The starting design was a 73-residue minibinder that laid its second and third helices against a helical face of its target, a bacterial peptidoglycan-binding protein.

Target: MTSRELFDRAIEVVLEHEGDTYTDNPVDRGGPTKFGIAQRWNPDLDVASLTRERAIEVYWERYWRGQRYEFLPEAIAIKVFDLAVNLGNKTAVTCLQRALQASGLRVVIDGILGTETCGAAEQADQKALMAALRSEAAGEYRLRVARSADQIVFQGGWLNRAYA

Starting design: MSIEEAEKILKKEFKIILKNPSLTSSEKLYAANRIINKIDYSLADEPEEEIKEHRKVFEKLFKDFVKKVKKQE

This is the structural model for those sequences.
Amino acid sequence: MTSRELFDRAIEVVLEHEGDTYTDNPVDRGGPTKFGIAQRWNPDLDVASLTRERAIEVYWERYWRGQRYEFLPEAIAIKVFDLAVNLGNKTAVTCLQRALQASGLRVVIDGILGTETCGAAEQADQKALMAALRSEAAGEYRLRVARSADQIVFQGGWLNRAYA
Amino acid sequence: MSIEEAEKILKKEFKIILKNPSLTSSEKLYAANRIINKIDYSLADEPEEEIKEHRKVFEKLFKDFVKKVKKQE
């Protein structure tokens, strides 16, 4: 499976979660957002006018390519990418590395998706790894709400995404 | 592990964390979160409905814990 073929599968999951609604929620740190692409982090784009097809290419070019997701087992890659879209790449990879340690594998928790982390993910029991990864993701969202109570409105959706 | 066993473990461990004078509020929240994750890992082979019921208990207990941590501030 090529990197692009894996991405095409992963982006369908991401867009199912993000939807196609243009939002400008004042508590959203990224500002105006469509397809999960925030105007604040993409100042050169006109987010309000994004098509789905253009949004997919933005994800490919800016969020997927060069990040090494294609070296993970397929289900893990899709999950980590989906988490990275919402939590950020470093946090999502940290969740994976903690999940690997919980599965009995030695990895450094540095938020970097390198050959050590990818090799461990391939060796791990896939059911146990996915369960631990879901738990770690849920924990990140739980802490976000605890640290900033105005985020409580997002908690239900975030936990559902983490456990999916 | 039963829901009752999980709840008992969480209540005991959260109490220990709350009483620890060496931990900041942020460290207490993080430590409690790590204990929840450890229990949730252990449920991977349980039926999905059992896992969902445990998670409801986790969220209730953590919410109560956050209130207690903030009360100490």

All structures and outcomes here were predicted computationally, and none was tested experimentally. Residues numbered 98 or higher belong to the target, and all others mentioned belong to the binder.

Helix 2 presented Y30, N33, R34, I36, N37, D40 and Y41 to the target surface around R98, A102 and A132 to L143. D45, in the following loop, paired with K127. Helix 3 reached Y163, L159, R142 and A146. Each trial modified the best design so far, called the incumbent.

Trial 1 changed S to D at position 26, which grazed R147, and I to H at position 35, which had no stable target contact. The pair proved neutral for predicted binding. D26 formed a salt bridge with R147, apparently of little value at this edge of the interface.

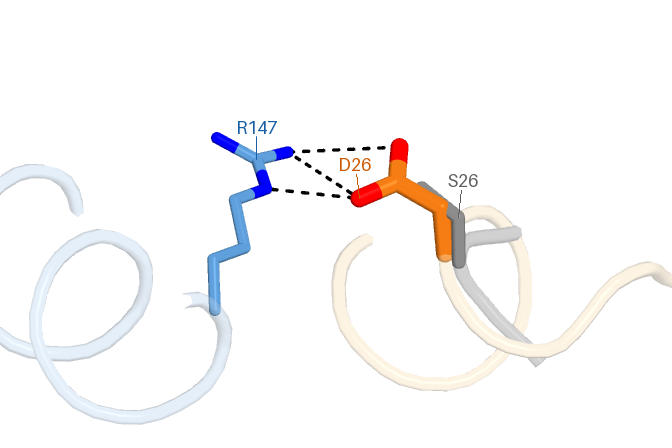
S to D at position 26 beside target R147, with the old side chain gray, the new one orange and target residues blue. The close-ups each come from a single predicted structure, whose polar contacts are dashed; the text counts only contacts that most of the models share.

Trial 2 changed N to A at position 33 and Y to A at position 41. N33 had contacted G139, R142 and L143, while Y41 had rested against A102, A132, S135 and E136. Predicted binding was far lower. The alanines retained only L143, A132 and a backbone hydrogen bond to S135, suggesting that one or both sites needed more bulk.

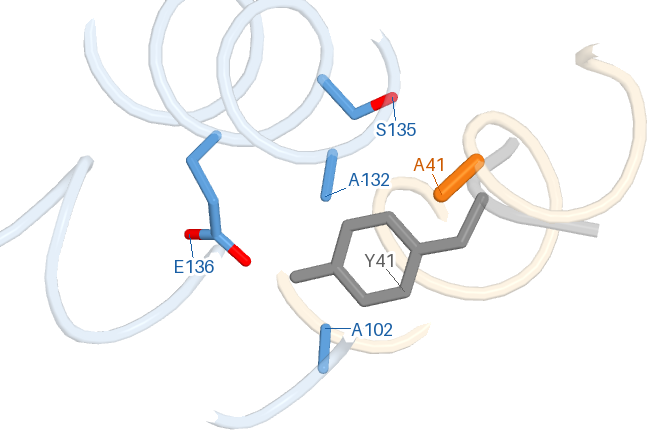
Y to A at position 41, with target A102, A132, S135 and E136.

Trial 3 changed K to E at position 8 and V to L at position 57, neither in steady contact with the target. The variant was expected to bind about as strongly. Both new side chains also stayed off the interface.

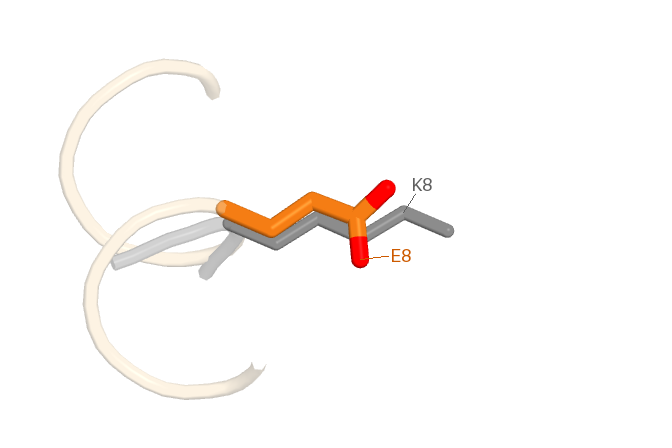
K to E at position 8, with no target residue near enough to draw.

Trial 4 changed F to I at position 62, which lay against R142 and A146, and K to R at position 70, which hydrogen-bonded to the A146 backbone. Modelled affinity fell sharply. R70 kept that bond, but I62 lost A146, and neighbouring helix 2 packing loosened. The branched side chain may have fitted less well than the ring.

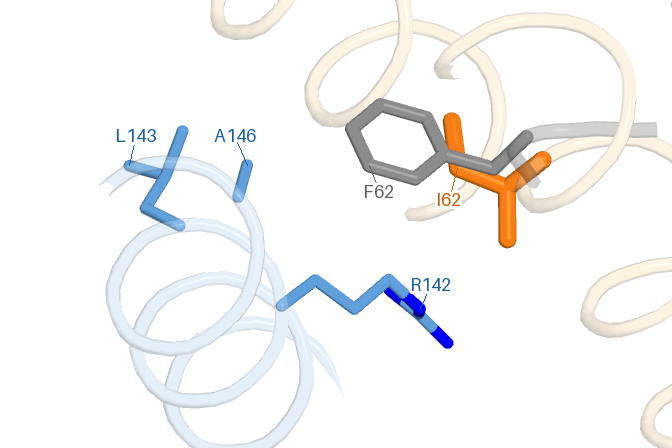
F to I at position 62, with target R142, L143 and A146.

Trial 5 changed Y to V at position 30 and Y to F at position 41, replacing tyrosines that hydrogen-bonded to R98 and E136, respectively. This was a predicted upgrade to binding and became the incumbent. V30 only brushed L143 and R147, whereas F41 settled among A102, A128, A131 and A132. That nonpolar patch plausibly suited a ring without a hydroxyl, although neither substitution was tested alone.

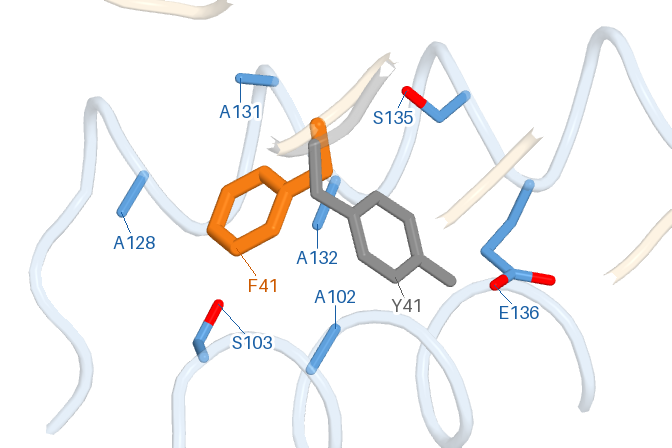
Y to F at position 41, with target residues including A102, A128, A131, A132 and E136.

Trial 6 changed I to L at position 36 and F to Y at position 62. Both residues had touched R142, and F62 also A146. Computed binding was steady, and the incumbent stayed. Both replacements still met R142, so these conservative changes seemed tolerable even though Y62 lost A146.

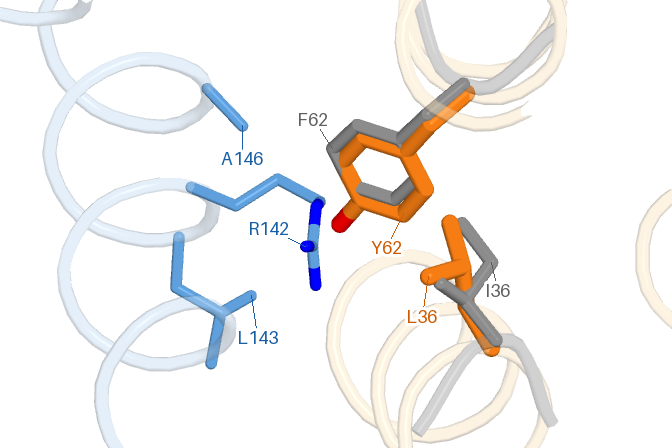
F to Y at position 62 and I to L at position 36, with target R142, L143 and A146.

Trial 7 changed N to I at position 33, E to A at position 53 and E to T at position 59. N33 had hydrogen-bonded to R142 and the G139 backbone, E53 had no steady partner, and E59 had paired with R142 and touched L159. The variant was predicted to bind more strongly and became the incumbent. I33 lay across G139, R142 and L143, T59 hydrogen-bonded to R142, and A53 remained free. Isoleucine probably covered the surface left open by the target's glycine.

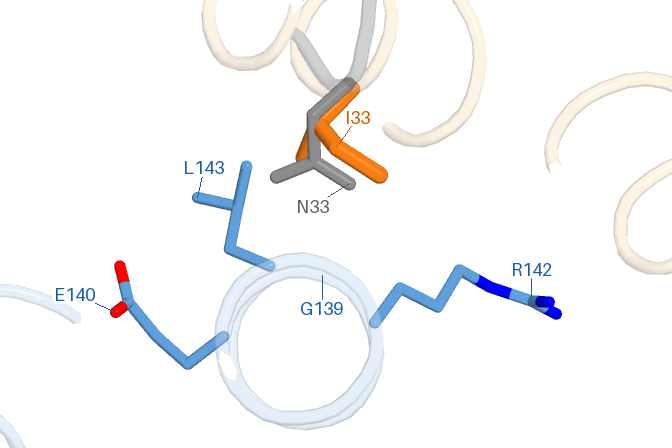
N to I at position 33, with target G139, E140, R142 and L143.

Trial 8 changed N to K at position 37, which touched S135 and hydrogen-bonded to E136, and R to F at position 55, which leaned on Y163. Predicted affinity dropped steeply. K37 made a salt bridge with E136 and F55 added L159, but V30 left L143 and R34 left R98. The new contacts may have displaced helix 2.

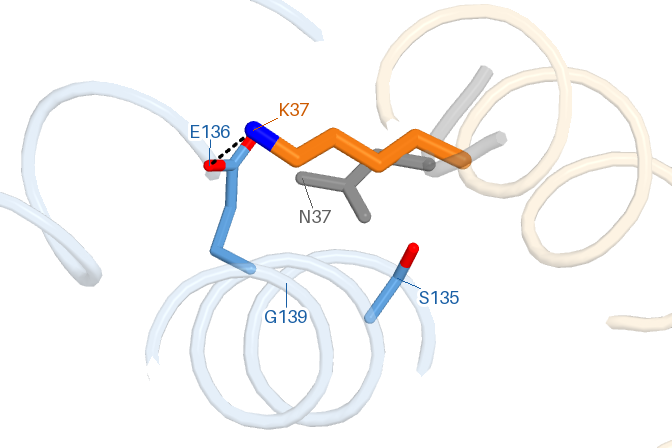
N to K at position 37, with target S135, E136 and G139.

Trial 9 changed D to T at position 40, a hydrogen-bond partner of S135, and V to T at position 66, which rested on A146. Together they were a large downgrade in modelled binding. T40 touched S135 without the bond, T66 stayed on A146, and F41 lost A131. Either the missing bond or a hydroxyl at a nonpolar contact could have been responsible.

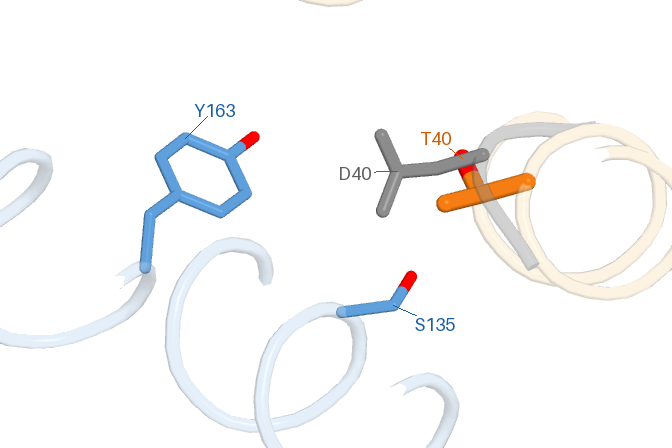
D to T at position 40, with target S135 and Y163.

Trial 10 changed D to N at position 40, T to Y at position 59 and K to W at position 70. The originals had hydrogen-bonded to S135, R142 and the A146 backbone, respectively. Computed binding was much lower. Y59 reached Q155 and W70 kept the backbone bond, but N40 scarcely met S135 and D45 lost K127, suggesting that this end of helix 2 had loosened.

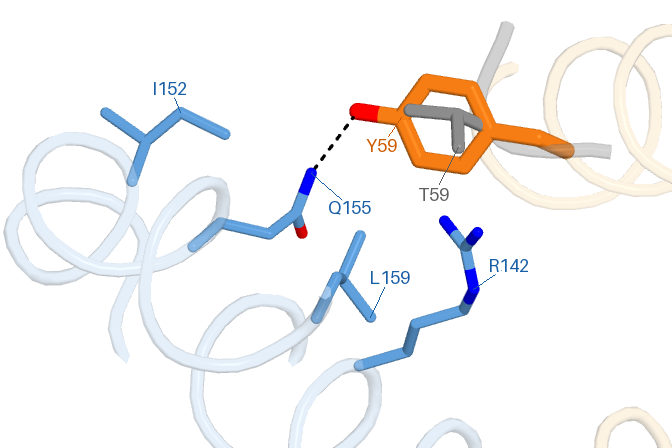
T to Y at position 59, with target R142, I152, Q155 and L159.

Trial 11 changed I to V at position 33, R to Y at position 55 and K to F at position 70. These had contacted the G139 patch, Y163 and the A146 backbone, respectively. The variant was expected to bind far less strongly. Y55 kept Y163, but V33 and T59 lost R142 and F70 lost the backbone bond, probably weakening the hold of both helices.

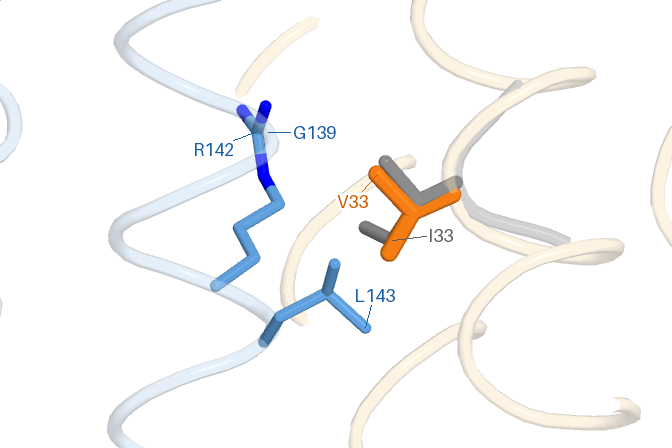
I to V at position 33, with target G139, R142 and L143.

Trial 12 changed L to M at position 29 and F to M at position 62. Both had lain against A146, and F62 also against R142. Predicted affinity held steady, and the incumbent stayed. M29 kept A146 while M62 only skimmed it, so the ring appeared dispensable here, and lost packing at position 62 was unlikely to explain trial 4 alone.

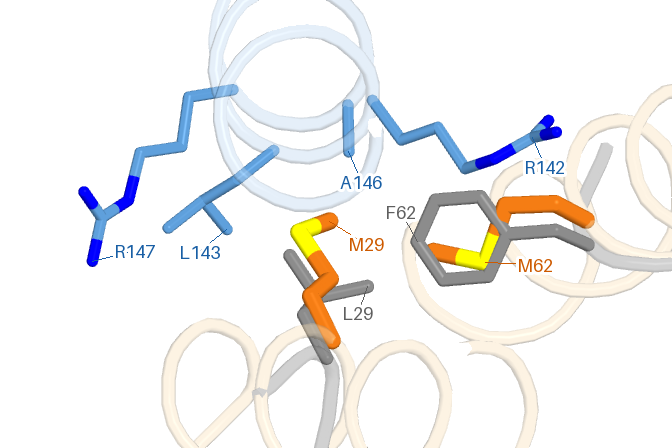
L to M at position 29 and F to M at position 62, with target R142, L143, A146 and R147.

Trial 13 changed I to V at position 33, N to Y at position 37 and D to Y at position 45. I33 had covered the G139 patch, N37 had met S135 and E136, and D45 had paired with K127. The set was a major predicted downgrade. V33 again lost R142, Y37 spread to A102 and A132 without hydrogen-bonding to E136, and Y45 exchanged the salt bridge for packing and a hydrogen bond to D125. The added aromatic surface apparently could not compensate.

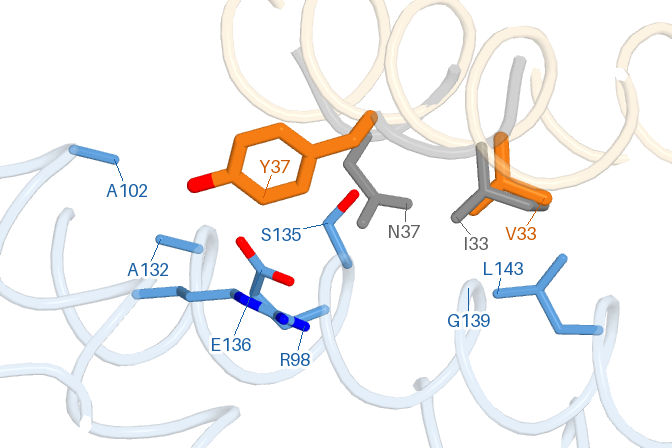
N to Y at position 37 and I to V at position 33, with target residues including A102, A132, E136 and G139.

Trial 14 changed L to Q at position 29, R to P at position 34 and D to K at position 40. L29 had touched A146, R34 had lain beside R98 and paired with E136, and D40 had bonded to S135. Predicted binding was far lower. The binder could not be placed reliably, leaving its contacts unknown, but proline may have disrupted helix 2.

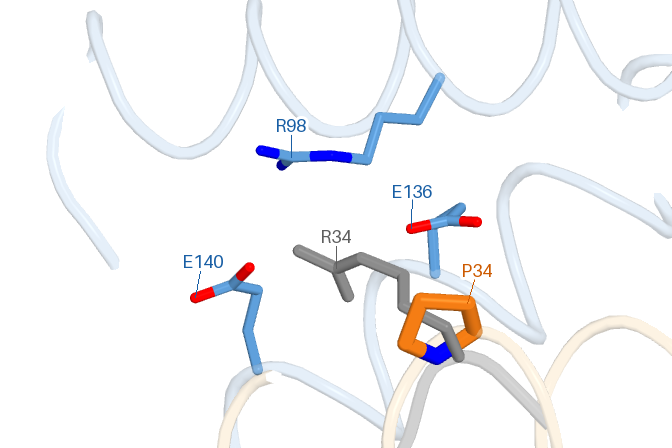
R to P at position 34, overlaid on the incumbent's pose, with target R98, E136 and E140.

Trial 15 changed V to L at position 30, which touched L143, along with R to E at position 34 and N to S at position 37, both partners of E136. The variant was modelled to bind much less strongly. L30 kept L143, but I33 lost it, E34 disengaged and S37 hardly reached the target. Acidic E136 had lost both partners and may have repelled E34.

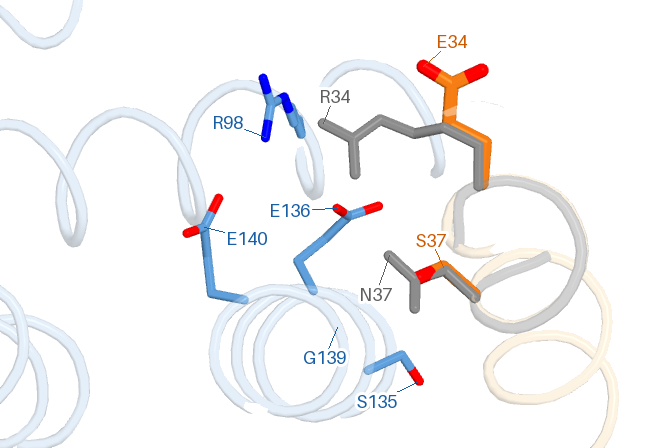
N to S at position 37 and R to E at position 34, with target residues including R98, S135 and E136.

Trial 16 changed K to N at position 19, away from the interface, and I to N at position 33, which covered G139, R142 and L143. Computed affinity went down. N33 recovered its original hydrogen bonds, while T59 lost its bond to R142. Because N19 made no steady contact, the result pointed to a preference for nonpolar packing at position 33.

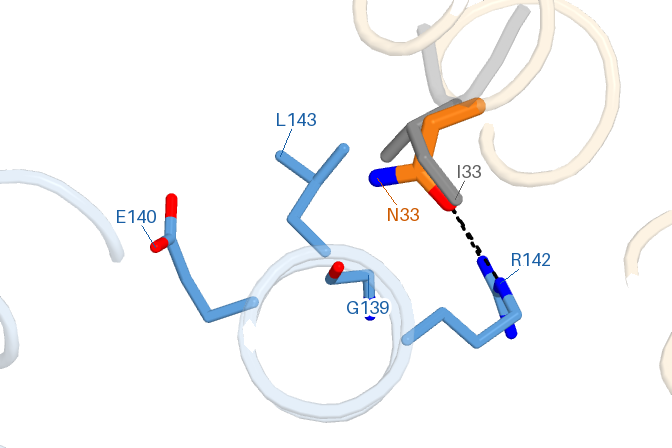
I to N at position 33, with target G139, E140, R142 and L143.

Trial 17 changed R to A at position 34, F to L at position 41 and R to L at position 55. R34 had engaged R98 and E136, F41 the alanine patch, and R55 Y163. This amounted to a large downgrade in predicted binding. L55 kept Y163, but A34 and N37 lost E136, and L41 reached only A131 and A132. Either loss could have mattered.

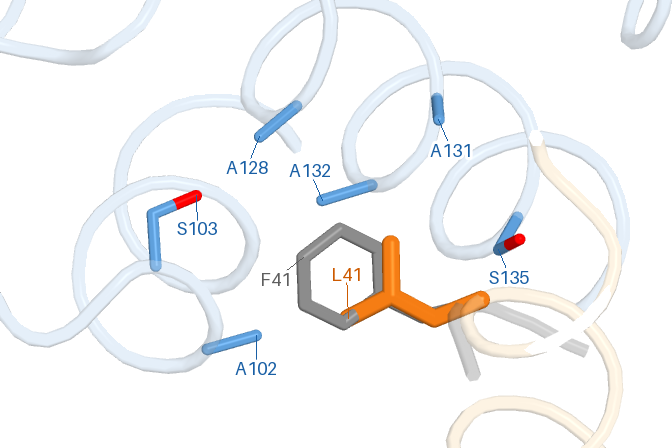
F to L at position 41, with target residues including A102, A128, A131 and A132.

Trial 18 changed S to D at position 26, which grazed R147, and T to E at position 59, which hydrogen-bonded to R142. Predicted binding was essentially unchanged, and the incumbent stayed. D26 and E59 formed salt bridges with R147 and R142, respectively, perhaps too exposed to water to add much.

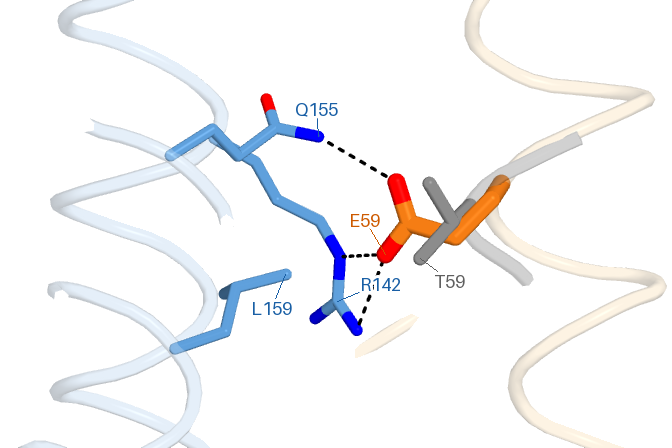
T to E at position 59, with target R142, Q155 and L159.

The best design was that of trial 7, carrying V30 and F41 from trial 5 together with I33, A53 and T59. It had a confidently modelled interface and was predicted to bind far better than the start.

Final design: MSIEEAEKILKKEFKIILKNPSLTSSEKLVAAIRIINKIDFSLADEPEEEIKAHRKVFTKLFKDFVKKVKKQE

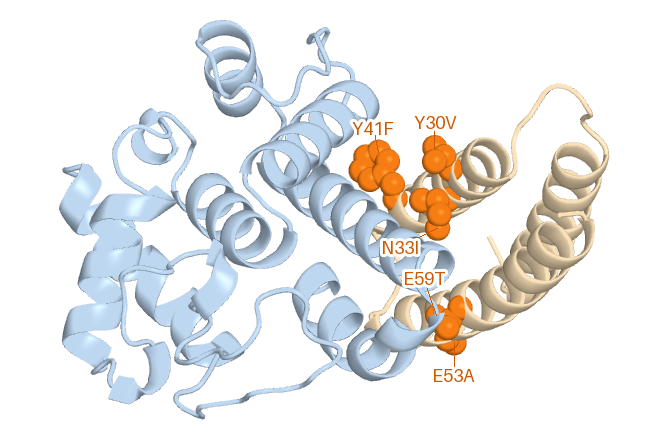
The final complex, with the target pale blue, the binder pale orange and side chains that differ from the start as orange spheres.

Overall, the predictions favored two nonpolar anchors on helix 2: isoleucine at position 33 over target G139, R142 and L143, and phenylalanine at position 41 in the alanine patch. Around them they favored retaining R34 and N37 for E136, D40 for S135, D45 for K127, R55 for Y163, and V66 and K70 for A146, although grouped substitutions left individual contributions uncertain. Position 62 accepted F, Y or M, position 59 accepted T or E, and extra salt bridges to R142 or R147 brought no evident gain. The predictions argued against shrinking either anchor, resizing N37, replacing R34 or D40, or putting proline in helix 2.